# Mutating a minibinder against a Phenylobacterium calcium-binding protein

The target was a calcium-binding protein from Phenylobacterium sp., possibly a single domain of it.

Target sequence: MSANDLKQSGPSPVTVTGTSGDDDLRGTSGCDSLSGGDGNDLLCGVGGADTLDGGAGNDTLSGGRGADLLTGGAGSDTFLISGKVTATQDGLDRITDFTHGEDRLGFGGQTSLSGHSFWSGSAATYGDAVAAAAQQITSGAADVVAVQVGSDVIVFADTSLHNHMDSAVVLVGKTLADINQWDVF

Starting minibinder: LREIARGNLKQIEILVNKSKSKEFKRIFYELKSEFQKVEESGSDKLERKFIRKFVKSIPRMQELILAE

Predicted complex (target, then binder):
């Protein structure tokens, strides 16, 4: 199968490495690997299951569609999450190194700079976490919900302004102490 | 991304209208102006420029809200 036949046929994976300066890196619809290097970089995976590494500096990472692996690296990084809640945890984006007080999550128009409408709790399974988050969001009690599931935290958000749980991301190896309303905008 | 950004700006505008901070108002209306250029042109390049500026502005806007 040749990547140059059709975009929909699964183009060849690309590996893109930035410079020591501020870069804009963009993948394809395939499963790509993007590395920003030094500088304040903007990385956009587009589609497919991508691996994005911001590197050093204050980076902005957008995985796009698919289950992406996102590493901010050193500095104050911003993760722009557009992935929808999926039937299993495996379909979600994963952030490997989220740092409370340094990094930020953006889900789009649902989160407030004032930090309102945040709920947190624990659940035994992903399914239980989805149910708990949905209860908080559909009732209007919270716009953003963080749920501890095993060794990870899953952050759920209402991005539609209609009390519907639309998006989620996994913070790998984190606890509820590593996330609060001021980390999400 | 444009629809998400539009929603974000609407939410922030509510806070800006209640704020006494000239700096917060200045930052926001500059962002709103840049986003309008993105919508009018449909340009991916202008969208990326707007995203960089928006993300860069978040920490300061949060500080200004907390000071109130």
């Amino acid at each position: 199968m040749s990547a140059n036949d059709l975009k929909q046929s699964g183009p060849s994976p690309v590996t893109v490495t930035g410079t020591s300066g501020d870069d804009d890196l963009r993948g394809t619809s395939g499963c790509d690997s993007l590395s920003g290097g030094d500088g304040n970089d903007l990385l956009c995976g587009v589609g497919g299951a991508d691996t994005l590494d911001g590197g050093a500096g204050n980076d902005t990472l957008s995985g796009g569609r698919g289950a992406d692996l996102l590493t901010g690296g050193a500095g104050s990084d911003t993760f722009l999450i557009s992935g929808k809640v999926t039937a299993t945890q495996d379909g979600l984006d994963r952030i490997t190194d989220f740092t409370h007080g340094e990094d930020r999550l953006g889900f789009g128009g649902q989160t407030s700079l004032s930090g309102h409408s945040f709920w947190s709790g624990s659940a035994a399974t992903y399914g239980d976490a989805v149910a708990a988050a949905a209860q908080q969001i559909t009732s209007g009690a919270a716009d953003v919900v963080a749920v501890q599931v095993g060794s990870d935290v899953i952050v759920f958000a209402d991005t539609s302004l209609h009390n519907h749980m639309d998006s989620a991301v996994v913070l790998v190896g984190k606890t509820l102490a590593d996330i609060n309303q001021w980390d999400v905008f | 991304l444009r629809e998400i950004a539009r929603g974000n700006l609407k939410q922030i505008e509510i806070l800006v209208n209640k704020s006494k901070s000239k700096e917060f108002k200045r930052i926001f209306y500059e962002l709103k102006s840049e986003f309008q250029k993105v919508e009018e042109s449909g340009s991916d390049k202008l969208e990326r420029k707007f995203i960089r500026k928006f993300v860069k502005s978040i920490p300061r806007m949060q500080e200004l809200i907390l000071a109130e």

All structures and outcomes here were predicted by computer, and none was checked by experiment.

## 1. N8E/Q62R

N8E/Q62R was expected to bind about as well as the starting design, which remained the baseline, the best design so far. In binder helix 1, Glu8 traded a hydrogen bond to the target's Gly109 backbone for bonds to Gly108 and Thr111. In helix 3, Arg62 gave up glutamine's bond to target Arg104 and reached the backbone of Ser112, Leu113, Trp182 and Val184. These new bonds brought no net gain.

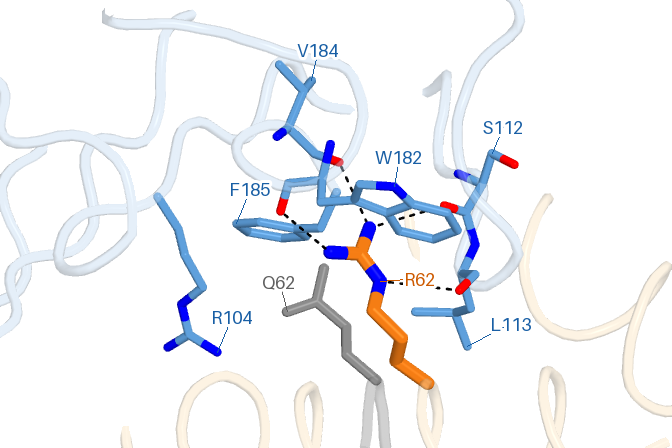
Q62R near target Arg104, Leu113, Trp182 and Val184, with the old side chain gray, the new one orange and target residues blue. In every panel, a dashed line is a polar contact in that particular model; the text goes by what most predictions agree on, which may be fewer bonds.

## 2. L15Y/I51V

L15Y/I51V was level with the baseline by the score and was set aside. In helix 1, Tyr15 exchanged leucine's packing on target Leu113 for packing and a hydrogen bond with Ser112. In helix 3, Val51 rested on target Leu42, which isoleucine had only grazed.

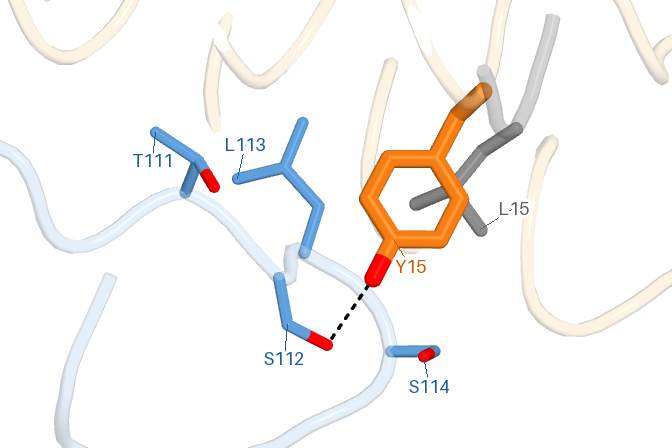
L15Y beside target Ser112 and Leu113.

## 3. V55F/I58A

The V55F/I58A mutant was expected to be a far weaker binder, and no reliable complex emerged. In helix 3, Val55 had rested on target Thr78, and Ile58 on Leu113 and Phe185. Phenylalanine may have crowded the first site, or alanine left a hollow at the second.

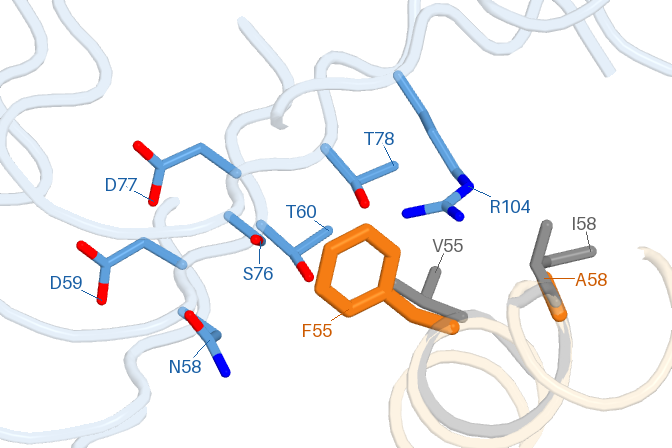
V55F/I58A laid onto the earlier design's pose, near target Thr60, Thr78 and Arg104.

## 4. I4Q

I4Q left predicted binding essentially unchanged. Like isoleucine, this helix 1 glutamine lay against target Gly108, and it added contact with Ser82 and a hydrogen bond to the Ile81 backbone. The cost of taking an amide out of water may have offset that bond.

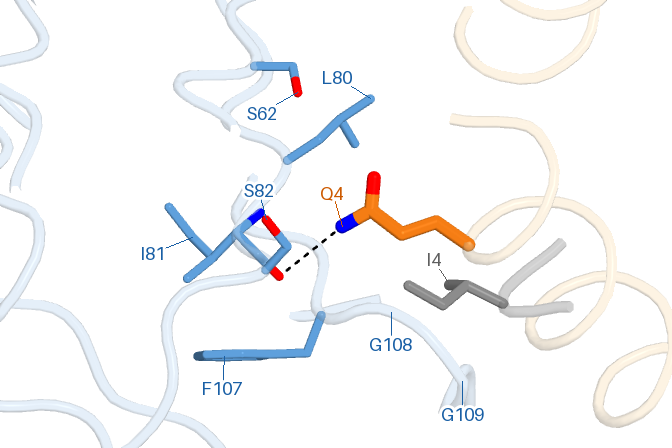
I4Q among target Ile81, Ser82 and Gly108.

## 5. I51T

By the score, I51T was comparable to the baseline. Thr51 settled against target Leu42, while the binder's Ile65 gained contact with target Ser114 and its Phe54 left Phe185. As with valine earlier, a smaller branched side chain seemed tolerable here.

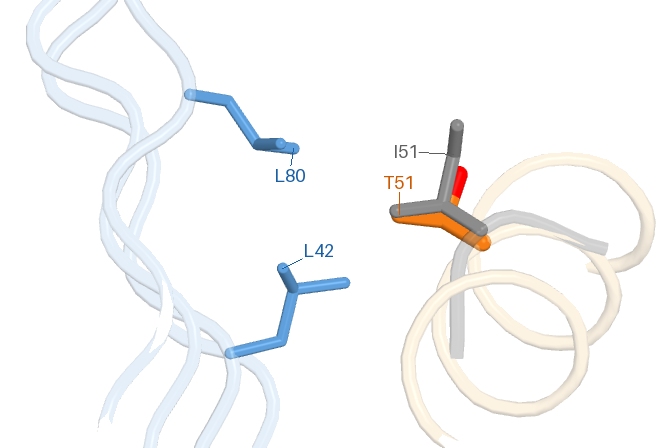
I51T beside target Leu42 and Leu80.

## 6. Q11R/R52K

Q11R/R52K was expected to be neither stronger nor weaker as a binder. In helix 1, Arg11 kept contact with target Leu161 and added a bond to the Gly109 backbone. In helix 3, Lys52 lay on target Leu42 but lacked arginine's salt bridge to Asp24 and its backbone bonds to Asp23 and Asn40. Gain and loss may have cancelled.

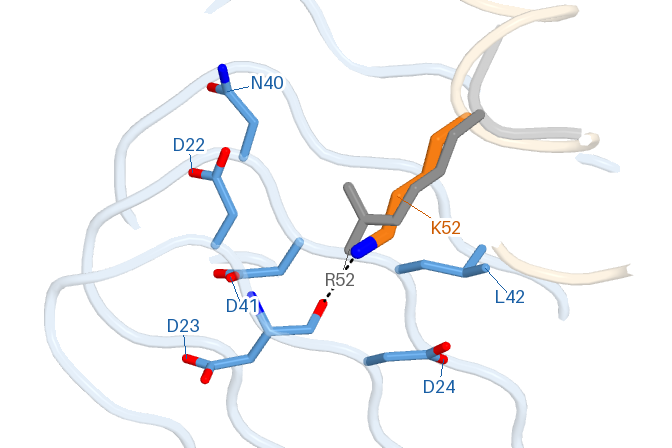
R52K near target Asp23, Asp24, Asn40 and Leu42.

## 7. N8K

N8K made no appreciable difference to the score. Lysine left asparagine's partners, target Gly108 and Gly109, to bond with the backbone of Phe107, Gln110 and Phe185. Backbone carbonyls suit its ammonium group, but the binder's Met61 also lost contact with target Leu113.

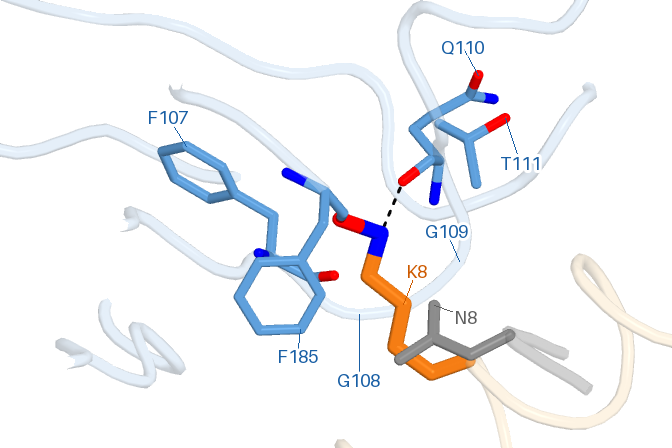
N8K among target Phe107, Gln110 and Phe185.

## 8. I58V

The I58V mutant was expected to match the starting design, which was still the baseline. The shorter side chain kept target Phe185 but no longer reached Leu113, suggesting that this particular contact was dispensable.

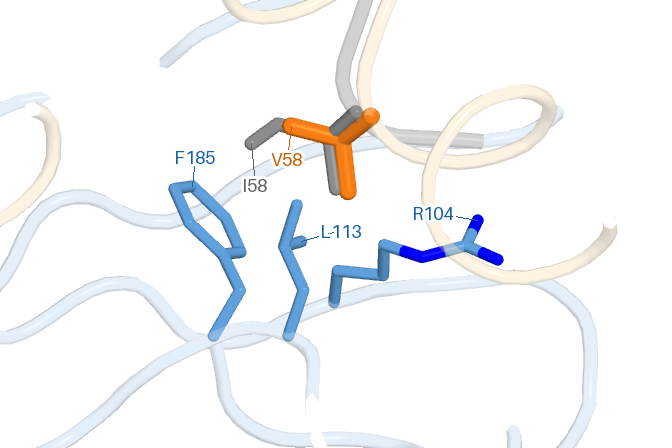
I58V beside target Leu113 and Phe185.

## 9. I4W

I4W was expected to be a stronger binder and became the baseline. Where isoleucine had touched only target Gly108, tryptophan spread across Leu80, Gly106, Phe107, Gly108 and Phe185 and hydrogen-bonded to the Gly106 backbone. Glycines leave room for a flat ring, and this broad packing probably supplied what glutamine had not. Elsewhere, the binder's Asn8 shifted its bond to target Phe107, and its Asp44 formed a salt bridge with target Arg26.

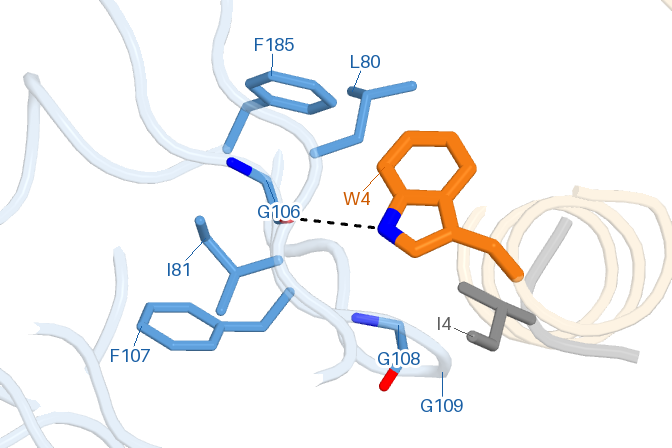
I4W among target Leu80, Gly106, Phe107, Gly108 and Phe185.

## 10. Q62V/I65M

Q62V/I65M was inferior by the score and was dropped. Val62 still touched target Leu113 but could not replace glutamine's hydrogen bond to Arg104. Further along helix 3, Met65 lost isoleucine's packing on target Leu113 and only brushed Ser114. Either loss could have mattered.

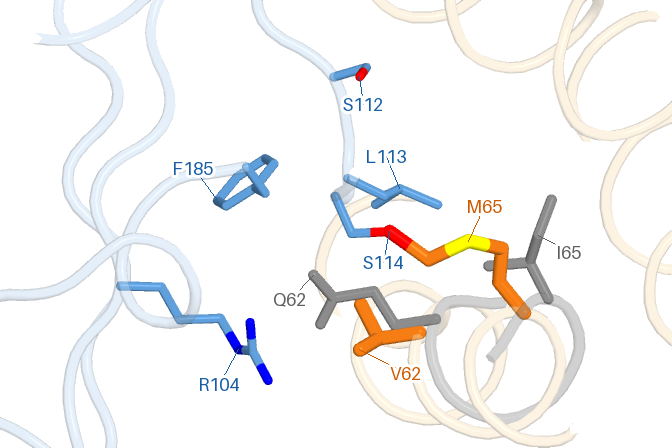
Q62V/I65M near target Arg104, Leu113 and Ser114.

## 11. D44T/R52K

A weaker binder was expected from D44T/R52K. In helix 3, neutral Thr44 lost the salt bridge to target Arg26. Lys52 retained the bridge to target Asp24 but not the backbone bonds to Asp23 and Asn40, which arginine's broader guanidinium group had supplied. The two effects could not be separated.

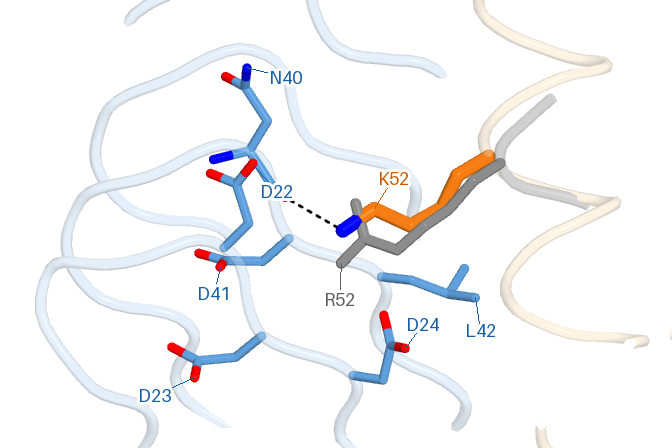
R52K beside target Asp23, Asp24 and Asn40.

## 12. I12N/Q62K

The score placed I12N/Q62K below the baseline. In helix 1, Asn12 kept target Leu113 but lost Thr111, and the binder's Leu15 slipped off Leu113. Lys62 exchanged the bond to target Arg104 for one to the Trp182 backbone, placing a positive charge near that arginine with perhaps too little compensation.

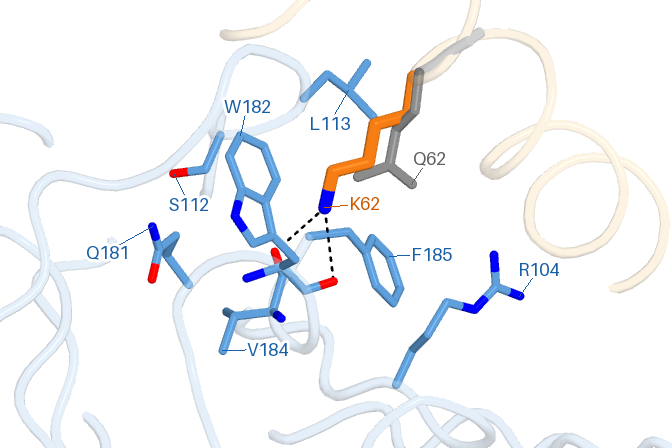
Q62K near target Arg104, Leu113 and Trp182.

## 13. I12Q

I12Q was superior by the score and joined I4W in the baseline. Gln12 kept target Leu113 and lost Thr111, just as asparagine had. The binder's Gln11 gained contact with target Gln110, but its Asp44 lost the bridge to Arg26. The contacts did not explain the improvement.

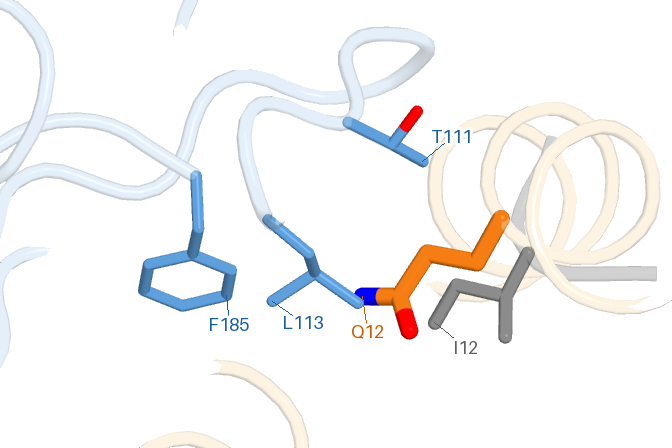
I12Q beside target Thr111 and Leu113.

## 14. Q11N/Q62K

Q11N/Q62K was expected to be a weaker binder. The shorter Asn11 hydrogen-bonded to target Gly109 and Gln110 but no longer packed on Thr111 or Leu161. Lys62 bonded to the target's Trp182 and Val184 backbone while losing Arg104 and Leu113. Both mutants containing Q62K fared worse, casting suspicion on lysine without isolating it.

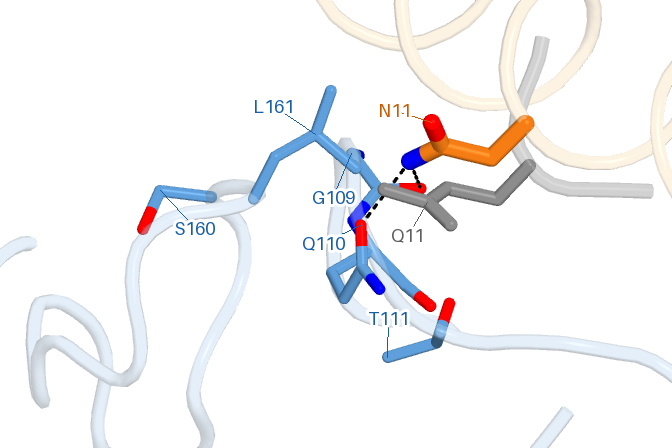
Q11N near target Gly109, Gln110, Thr111 and Leu161.

## 15. N8Q/R48F

With N8Q/R48F, a stronger binder was expected, and both mutations entered the baseline. Gln8 kept the bond to the target's Phe107 backbone and also reached that of Gln110. In helix 3, Arg48 had lain on target Asp24 and Leu42, and phenylalanine extended this packing to Leu25, Arg26 and Cys44. It also removed a positive charge near Arg26, to which the binder's Asp44 bridged again. Either mutation could have driven the gain.

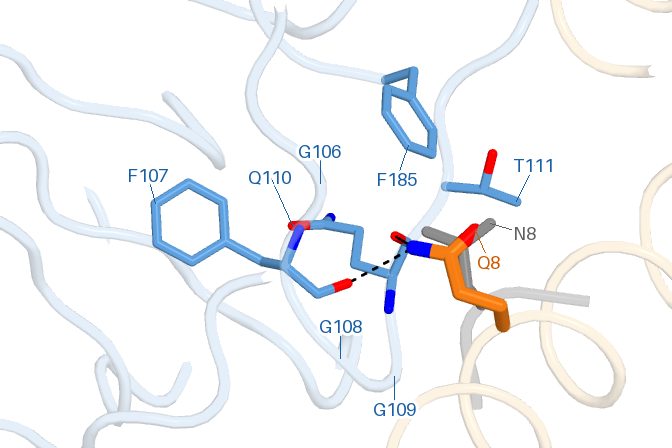
N8Q among target Phe107, Gly109 and Gln110.

## 16. F48L

F48L was on a par with the baseline by the score, so phenylalanine stayed. Leucine touched only target Asp24 and Leu42. The ring's wider coverage thus seemed unnecessary, and an uncharged, hydrophobic side chain of moderate size appeared sufficient.

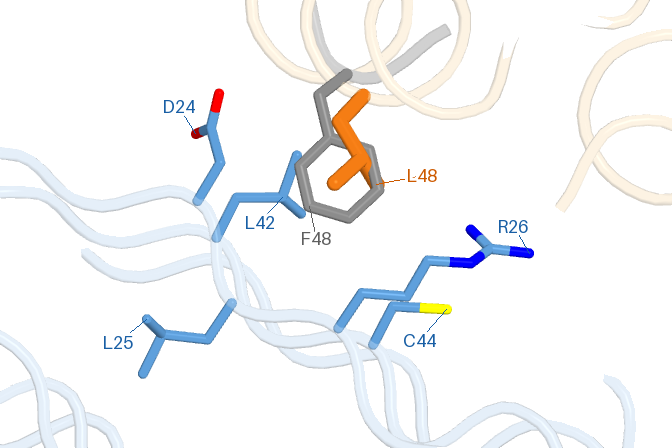
F48L beside target Asp24, Arg26 and Leu42.

## 17. Q11T/Q62R

Q11T/Q62R was superior by the score and became the baseline. Thr11 gave up a bond to the target's Gly109 backbone but packed against Gly109, Gln110, Thr111 and Leu161. Arg62 traded target Arg104 for backbone bonds to Leu113, Trp182 and Val184, while lying against Leu113 and Trp182. Q62R had brought no net gain alongside N8E, so the benefit may have depended on Thr11 or on the intervening mutations.

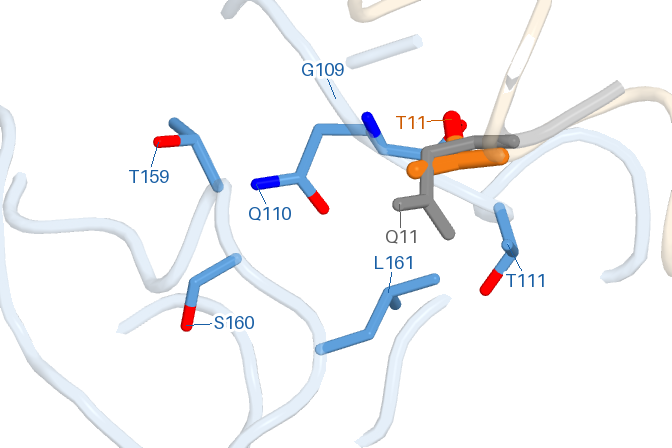
Q11T among target Gly109, Gln110, Thr111 and Leu161.

## 18. F48W

The F48W mutant was expected to be a weaker binder and was not kept. Tryptophan touched the same target residues as phenylalanine, but the binder's Glu47 lost its salt bridge to target Arg26, its Asp44 stopped packing on that arginine, and its Leu1 left target Ser62. The larger ring probably disturbed its neighbours.

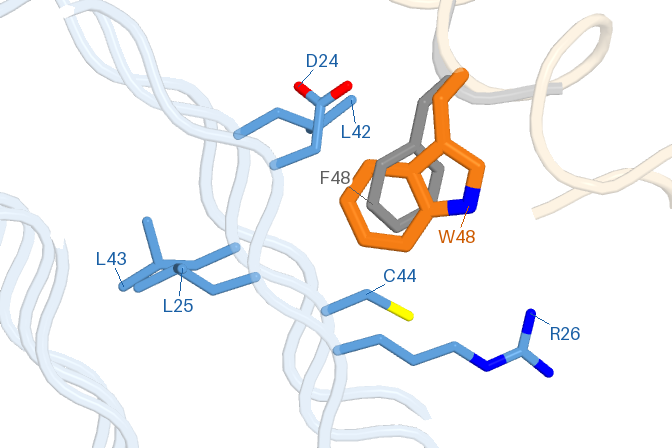
F48W against target Asp24, Leu25, Arg26, Leu42 and Cys44.

## What this target wants from a binder

The best design came from mutant 17 and carried I4W, N8Q, Q11T, I12Q, R48F and Q62R. It was expected to be a far stronger binder than the starting design.

Final sequence: LREWARGQLKTQEILVNKSKSKEFKRIFYELKSEFQKVEESGSDKLEFKFIRKFVKSIPRMRELILAE

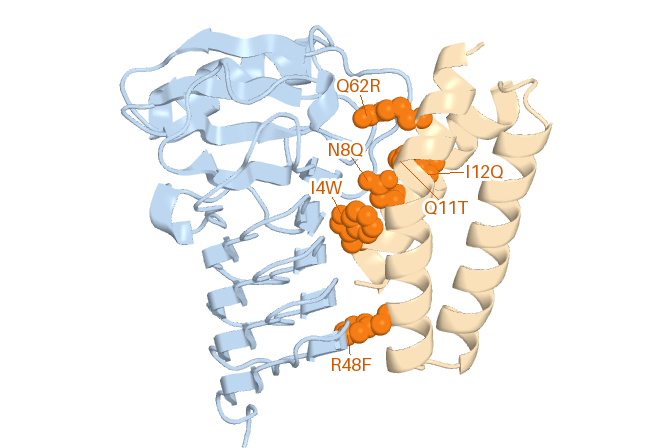
The whole final complex, with the target pale blue, the binder pale orange and side chains that differ from the start as orange spheres.

In binder helix 1, the predictions favored tryptophan at position 4, covering the target's Gly106–Gly108 stretch, and glutamine at 12. These were the gains traceable to single mutations. Glutamine at 8, bonding to target backbone, and compact threonine at 11, packing against the target's Gly109–Thr111 loop, were favored as members of pairs.

In helix 3, they favored phenylalanine or leucine at 48 over target Leu42, with acidic residues at 44 and 47 facing Arg26. Arginines at 52 and 62 reached target backbone, the former also pairing with Asp24. Val55 and isoleucine or valine at 58 supplied nonpolar packing, while position 51 tolerated smaller side chains.

The predictions argued against tryptophan at 48 and, most strongly, against V55F/I58A. Lysine or valine at 62, asparagine at 11 or 12, threonine at 44 and methionine at 65 appeared only in inferior double mutants, so they warranted caution. Extra hydrogen bonds alone often left predicted binding no better.